The binder covers a patch of strands and loops on deoxyuridine 5'-triphosphate nucleotidohydrolase from Paraburkholderia phytofirmans, where exposed hydrophobic side chains are bordered by polar and acidic ones. Every structure here is computed, and each verdict on binding comes from a prediction of the interface, not from a measurement.

The target sequence is: MKLDLKILDARMRDQLPAYATTGSAGLDLRACLDEALTLKPGETALVPTGLAIHVGDAGYAALILPRSGLGHKHGIVLGNLVGLIDSDYQGQLMISTWNRGETTFVLNPMERLAQLVIVPVVQAEFNIVDDFETSDRGAGGFGSTGKH

The starting minibinder, 66 residues long, is: QTFMEWLASMTPRELARYAREHYIEGQGIPREEVIQFYERSARQARKRGNASAEAVFREAARLLRQ

Backbone model:
């Protein structure tokens, strides 16, 4: 699918997010910083990406996810755990970066910090019910009274 | 144009409104994280001798505290 991309920092033109392989699920997001940022244990800092996206199709959303290598090796994850980006969002993508590790981490400009994953989504409509139908898997409902 | 130059080209009110609309409302980022980001940006601008950008970021951070 196509996403609209607005480049807010000229440095990003030569380092646009890309899939590493045809099987990759995520696009790299880089720390668009002018100088290194130090995160002490337990600190959270907001990091710009220098990019804005517009999904524009309500059948899809974007997720900002941590990179497994940073999470595993350094305890670098997201302060909001997962960044959900609605299809009508048009602002810069910002990464709430949390050092949940025990050592100070230095984040250098333009390092890969997180990843962006595009997912299909649907909106639910509720059908209000008094009870669920019994199934083979759930065959152990209320007793013989069957009041539900 | 760098992202920081782009941000500093806004008025402090425009910059605070952008953060409220997009970062806070749109991404659910805590207001304090955005304030700290603008305060950090002001310190970086000061280190570079850019008093105009420092003033924009500092005032935007102040507006977000209201």
């Amino acid at each position: 699918m196509k996403l609209d991309l607005k480049i807010l920092d000229a440095r990003m033109r030569d380092q646009l997010p890309a899939y590493a392989t045809t099987g990759s699920a995520g696009l790299d997001l880089r720390a668009c910083l002018d100088e290194a940022l130090t995160l002490k244990p337990g600190e959270t800092a907001l990091v710009p990406t220098g990019l804005a996206i517009h999904v524009g199709d309500a059948g899809y959303a974007a997720l900002i996810l941590p990179r497994s290598g940073l999470g595993h090796k350094h305890g670098i994850v997201l302060g909001n755990l997962v960044g959900l980006i609605d299809s009508d969002y048009q602002g810069q993508l910002m990464i709430s970066t949390w050092n949940r590790g025990e050592t100070t981490f230095v984040l250098n400009p333009m390092e890969r910090l997180a990843q962006l994953v595009i997912v299909p989504v649907v909106q639910a409509e509720f059908n209000i019910v008094d009870d669920f139908e019994t199934s083979d898997r759930g065959a152990g409902g209320f007793g013989s009274t069957g009041k539900h | 144009q760098t992202f920081m130059e782009w941000l500093a080209s806004m008025t402090p009110r425009e910059l605070a409104r952008y953060a409220r609309e997009h970062y806070i409302e749109g991404q659910g980022i805590p207001r304090e994280e955005v304030i700290q980001f603008y305060e950090r940006s002001a310190r970086q601008a000061r280190k570079r001798g850019n008093a105009s950008a420092e003033a924009v970021f500092r005032e935007a951070a102040r507006l977000l505290r209201q």

The binder's first helix sets Phe3 against target Leu8 and Pro48. Its second brings His22, Tyr23 and Gln27 to the stretch from target Tyr89 to Met94, and its third lays Phe37 over target Leu46 before reaching target Asp34 and Glu35. Each variant mutates the best binder so far, called the parent sequence, and is compared with it.

What happens if we change tyrosine 23 to histidine, glycine 26 to alanine, glutamate 33 to leucine and lysine 47 to arginine? Predicted binding is much weaker. Position 23 trades its hydrogen bond with target Gln92 for one with Tyr89, while binder Gln27 stops resting on target Tyr89 and Met94. The second helix may be seated less well, though no single mutation can be blamed.

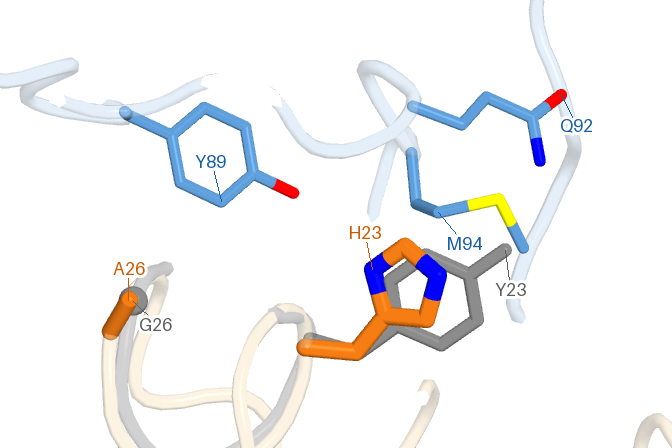
Tyrosine 23 to histidine and glycine 26 to alanine, with old side chains gray, new ones orange, and target Tyr89, Gln92 and Met94 blue. The close-ups each come from a single predicted structure, whose polar contacts are dashed; the discussion ignores those that don't recur across predictions.

How about phenylalanine 3 to lysine, methionine 4 to arginine, histidine 22 to glycine and isoleucine 29 to leucine? This variant is a far poorer predicted binder. Lys3 keeps target Leu8 but gives up Asp9, Pro48 and Gln92, and Gly22 hardly reaches target Tyr89. Losing both rings probably strips away useful packing.

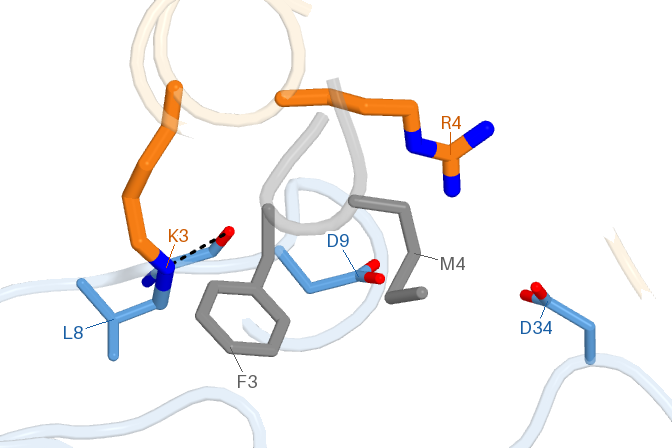
Phenylalanine 3 to lysine and methionine 4 to arginine near target Leu8, Asp9 and Asp34, with the old binder laid onto the new pose.

What follows from methionine 4 to asparagine with arginine 40 to leucine? The modelled interface deteriorates. Asn4 gains a hydrogen bond to target Asp34, but Leu40 only grazes target Leu37 and cannot replace arginine's hydrogen bond to the target Leu46 backbone. Binder Lys47 also loses its salt bridge, suggesting a loosened third helix.

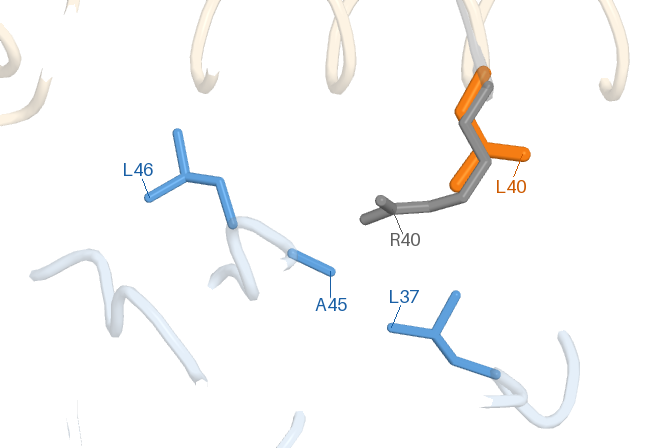
Arginine 40 to leucine beside target Leu37, Ala45 and Leu46.

Where do threonine 2 to arginine, glutamine 27 to valine, glutamine 44 to arginine and lysine 47 to tyrosine leave the design? It ranks far lower. No reliable pose emerges, so the new contacts are unknown. Valine cannot make the side-chain hydrogen bonds of Gln27 to target Tyr89 and the Met94 backbone, which is one possible cause.

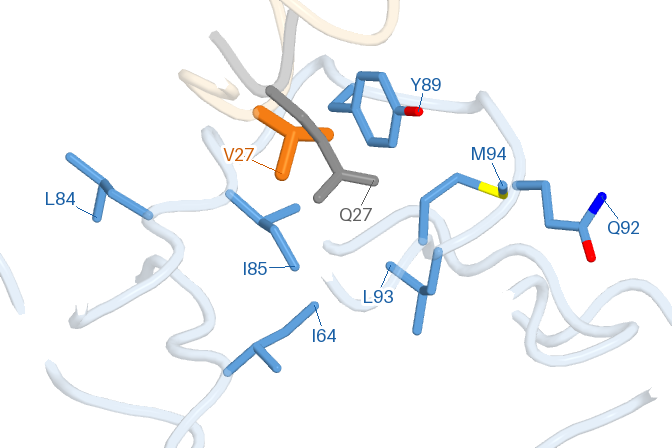
Glutamine 27 to valine, with target residues including Ile85, Tyr89 and Met94.

What does histidine 22 to glutamine do alone? Predicted binding is essentially unchanged. Glutamine still lies against target Tyr89 and Gly91 and adds a hydrogen bond to the Gly91 backbone. Bonds from the binder's amino-terminal end to target Asp9 and Ala10 disappear, perhaps offsetting the gain.

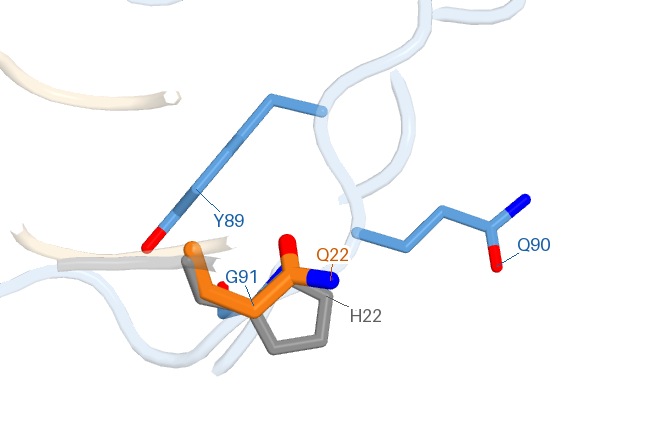
Histidine 22 to glutamine beside target Tyr89, Gln90 and Gly91.

And glutamine 1 to methionine? The variant ranks about level with the parent sequence. This position bonds to target Ala10 backbone to backbone, which either residue can do.

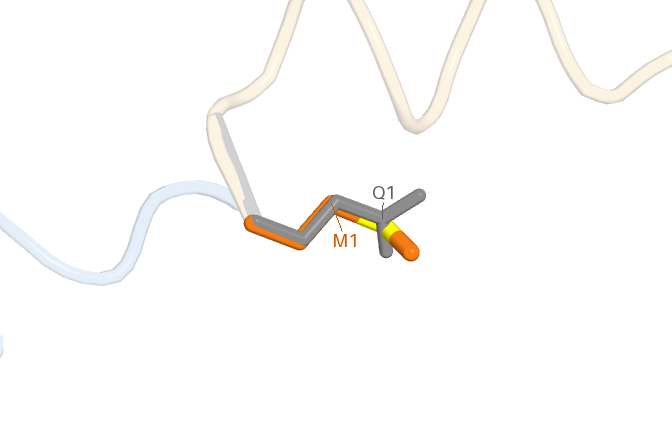
Glutamine 1 to methionine, with no target residue close enough to draw.

What comes of changing glutamine 44 to valine? Predicted binding is stronger, and this becomes the parent sequence. Glutamine leans on target Glu35, whereas valine meets both Asp34 and Glu35; binder Phe3 also picks up target Cys32. Even acidic residues offer carbon atoms to pack against, and a compact nonpolar side chain may fit them more snugly.

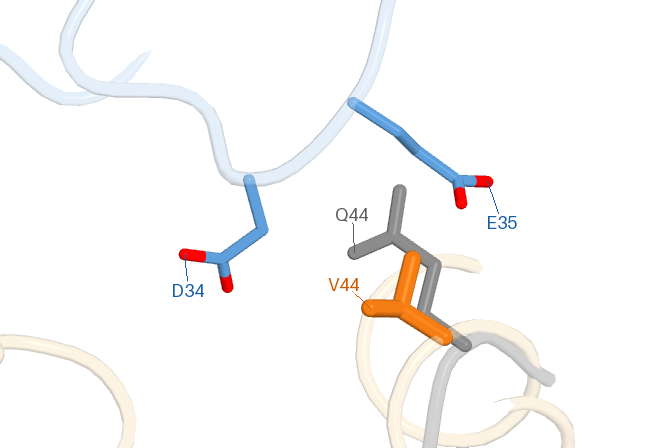
Glutamine 44 to valine beside target Asp34 and Glu35.

One helical turn along, what is the effect of lysine 47 to arginine? The ranking hardly moves. Both side chains form a salt bridge with target Glu35, so either positive group appears to serve.

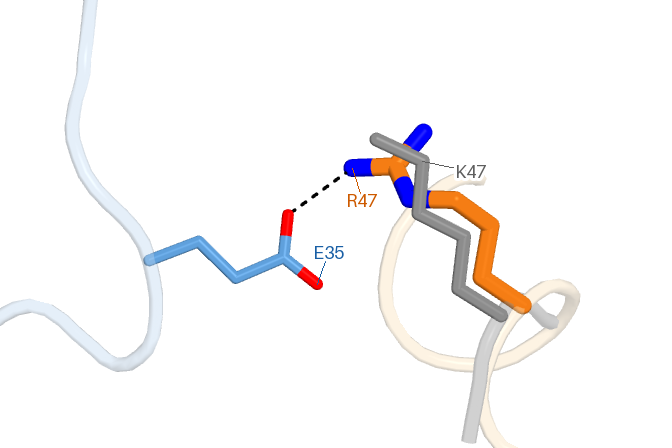
Lysine 47 to arginine opposite target Glu35.

What if phenylalanine 37 to tyrosine accompanies lysine 47 to arginine? Predicted binding is slightly reduced. The ring still covers target Leu46, Pro48 and Met94, and the salt bridge persists. The losses lie elsewhere, including contacts of binder Phe3 and Trp6 with target Leu8, so the mutated sites offer no clear explanation.

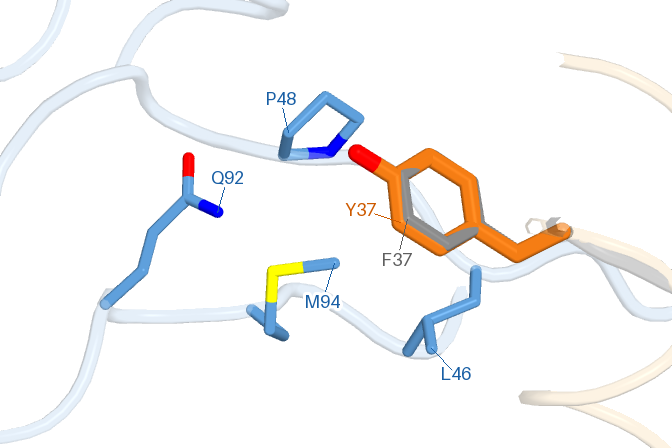
Phenylalanine 37 to tyrosine among target Leu46, Pro48, Gln92 and Met94.

How does the binder take histidine 22 to leucine, phenylalanine 37 to tryptophan, arginine 40 to isoleucine and valine 44 to histidine? It becomes a much poorer predicted binder, with no trustworthy pose. Tryptophan might crowd target Leu46 and Pro48, and isoleucine lacks arginine's hydrogen-bonding group, but these remain conjectures.

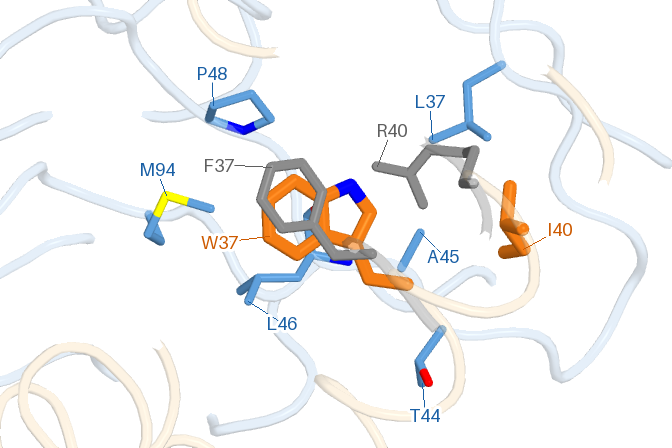
Phenylalanine 37 to tryptophan and arginine 40 to isoleucine, with target residues including Leu37, Leu46, Pro48 and Met94.

What should we expect from phenylalanine 3 to leucine with histidine 22 to glutamate? The modelled interface improves, and both mutations join Val44 in the parent sequence. Leu3 keeps the ring's contacts with target Leu8, Asp9, Cys32 and Pro48 and adds Gln92, while Glu22 sits on target Tyr89 and Gly91 as histidine does. Leucine may fit better, but the credit belongs to the pair.

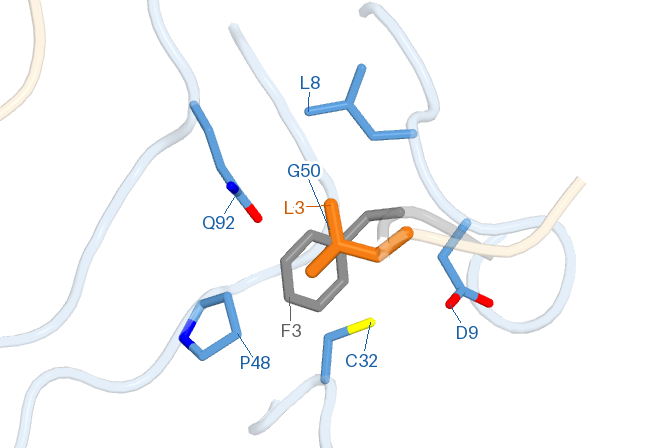
Phenylalanine 3 to leucine among target Leu8, Asp9, Cys32, Pro48, Gly50 and Gln92.

What about swapping neighbours, lysine 47 to arginine and arginine 48 to lysine? Predicted binding stays about the same. The salt bridge to target Glu35 survives, and Lys48 still touches target Asp34, though without arginine's hydrogen bond to its backbone. Positive charge continues to face an acidic loop.

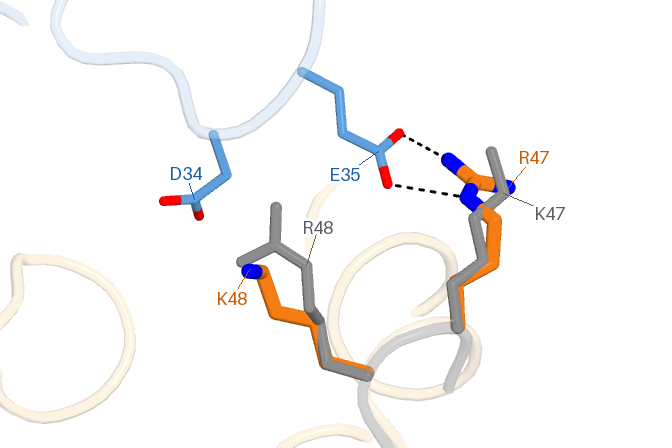
Arginine 48 to lysine and lysine 47 to arginine beside target Asp34 and Glu35.

How does phenylalanine 37 to tyrosine fare by itself in this parent sequence? It leaves the ranking much as it was. Both rings cover target Leu46, Pro48 and Met94, and the added hydroxyl finds no partner on the target.

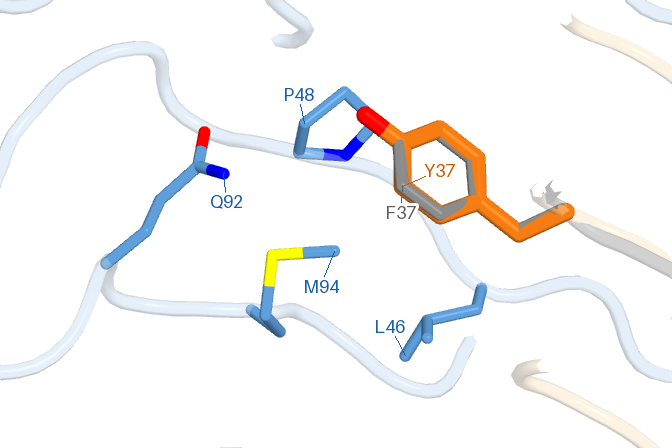
Phenylalanine 37 to tyrosine against target Leu46, Pro48, Gln92 and Met94.

What results from glutamine 27 to phenylalanine? Predicted binding is sharply reduced. The ring keeps target Ile85 and Met94 and reaches Ile64 and Gly83, but the hydrogen bonds to target Tyr89 and the Met94 backbone vanish. This lone mutation suggests that hydrophobic bulk cannot replace glutamine's well-placed amide.

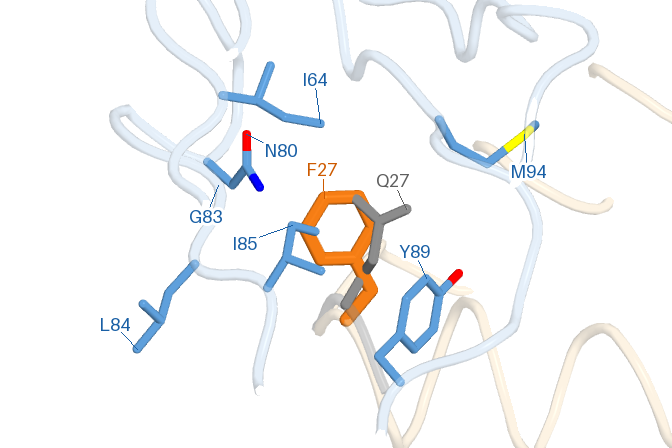
Glutamine 27 to phenylalanine, with target residues including Ile64, Gly83, Ile85, Tyr89 and Met94.

And arginine 48 to lysine on its own? Predicted binding holds steady. Contact with target Asp34 remains while the hydrogen bond to its backbone goes, so that bond seems dispensable.

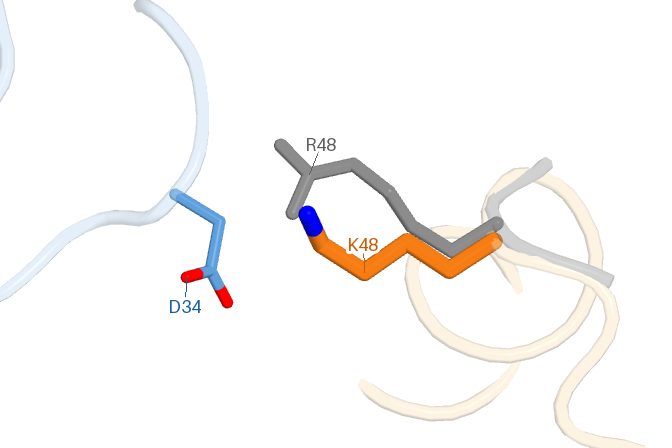
Arginine 48 to lysine next to target Asp34.

What do leucine 3 to tyrosine and tryptophan 6 to tyrosine bring? The variant ranks lower. Tyr6 stays on target Leu8, and Tyr3 gains a hydrogen bond to target Asp34 but loses Gln92. A larger, more polar residue may suit position 3 less well, although the smaller ring at position 6 could also matter.

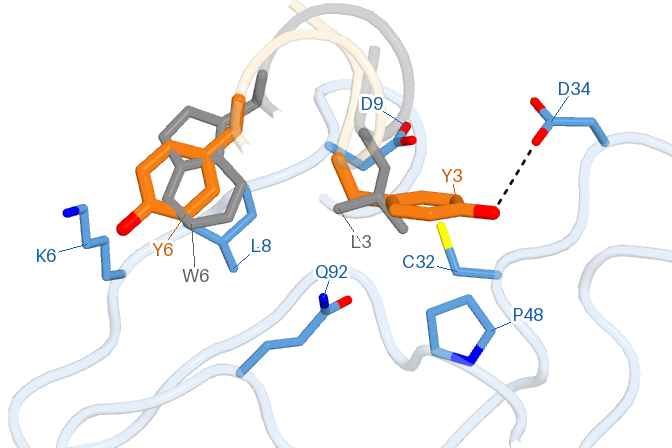
Leucine 3 to tyrosine and tryptophan 6 to tyrosine, with target residues including Leu8, Asp34 and Gln92.

What if leucine 3 to tyrosine comes with methionine 4 to alanine, glycine 26 to arginine and valine 44 to glutamine? Predicted binding is weaker. Arg26 forms salt bridges with target Asp86 and Asp88, yet Tyr3 again misses target Gln92, and Gln44 only brushes target Asp34 and Glu35. Poorer packing plausibly outweighs the new charge pairing.

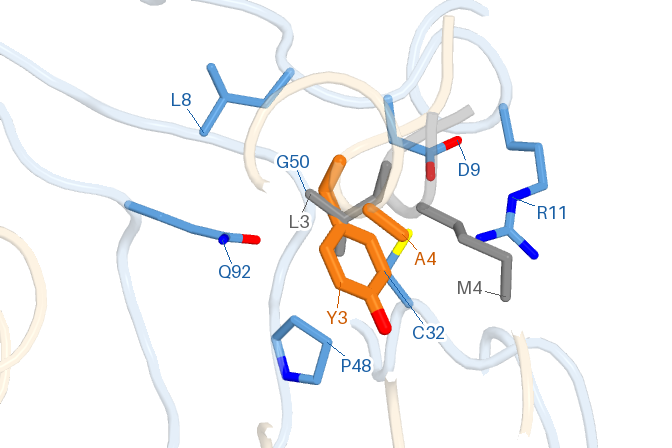
Leucine 3 to tyrosine and methionine 4 to alanine, with target residues including Leu8, Cys32, Pro48 and Gln92.

How do methionine 4 to isoleucine, glutamate 33 to leucine, lysine 47 to arginine and arginine 48 to lysine act together? Predicted binding is slightly improved, and all are kept. Leu33 exchanges a hydrogen bond with target Ser96 for packing against Thr44, while Arg47 and Lys48 form salt bridges with target Glu35 and Asp34, respectively. Ile4, like methionine, scarcely meets the target. The swaps at 47 and 48 are neutral without the others, which hints at position 33 or 4, but neither is isolated.

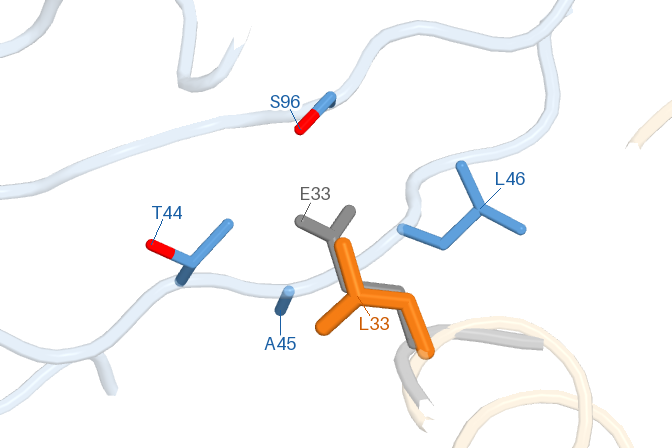
Glutamate 33 to leucine near target Thr44, Ala45, Leu46 and Ser96.

This variant is the best overall, carrying Leu3, Ile4, Glu22, Leu33, Val44, Arg47 and Lys48. It ranks far higher than the start, and its interface is predicted with confidence.

Its sequence is: QTLIEWLASMTPRELARYAREEYIEGQGIPRELVIQFYERSARVARRKGNASAEAVFREAARLLRQ

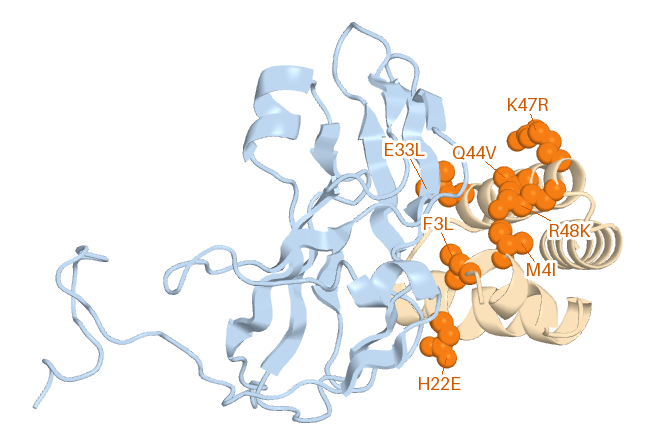
The whole final complex, with the target pale blue, the binder pale orange and side chains that differ from the start as orange spheres.

So what does this target want from a binder? The predictions favor glutamine at binder position 27, hydrogen bonded to target Tyr89 and the Met94 backbone, with binder Tyr23 bonded to target Gln92. They favor nonpolar packing around it: leucine at 3 against target Leu8, Cys32 and Pro48, phenylalanine or tyrosine at 37 over target Leu46 and Met94, and valine at 44 beside target Asp34. Binder Arg40 reaches the target Leu46 backbone, and either lysine or arginine serves at 47 and 48, facing the acidic loop. Position 22 accepts histidine, glutamine or glutamate, and position 33 can take leucine.

The predictions most clearly disfavor trading the amide at 27 for a hydrophobic ring. With less certainty, because these mutations come in combinations, they also argue against lysine or tyrosine at 3, glycine at 22, histidine at 23, tryptophan at 37 and a branched hydrophobic residue at 40.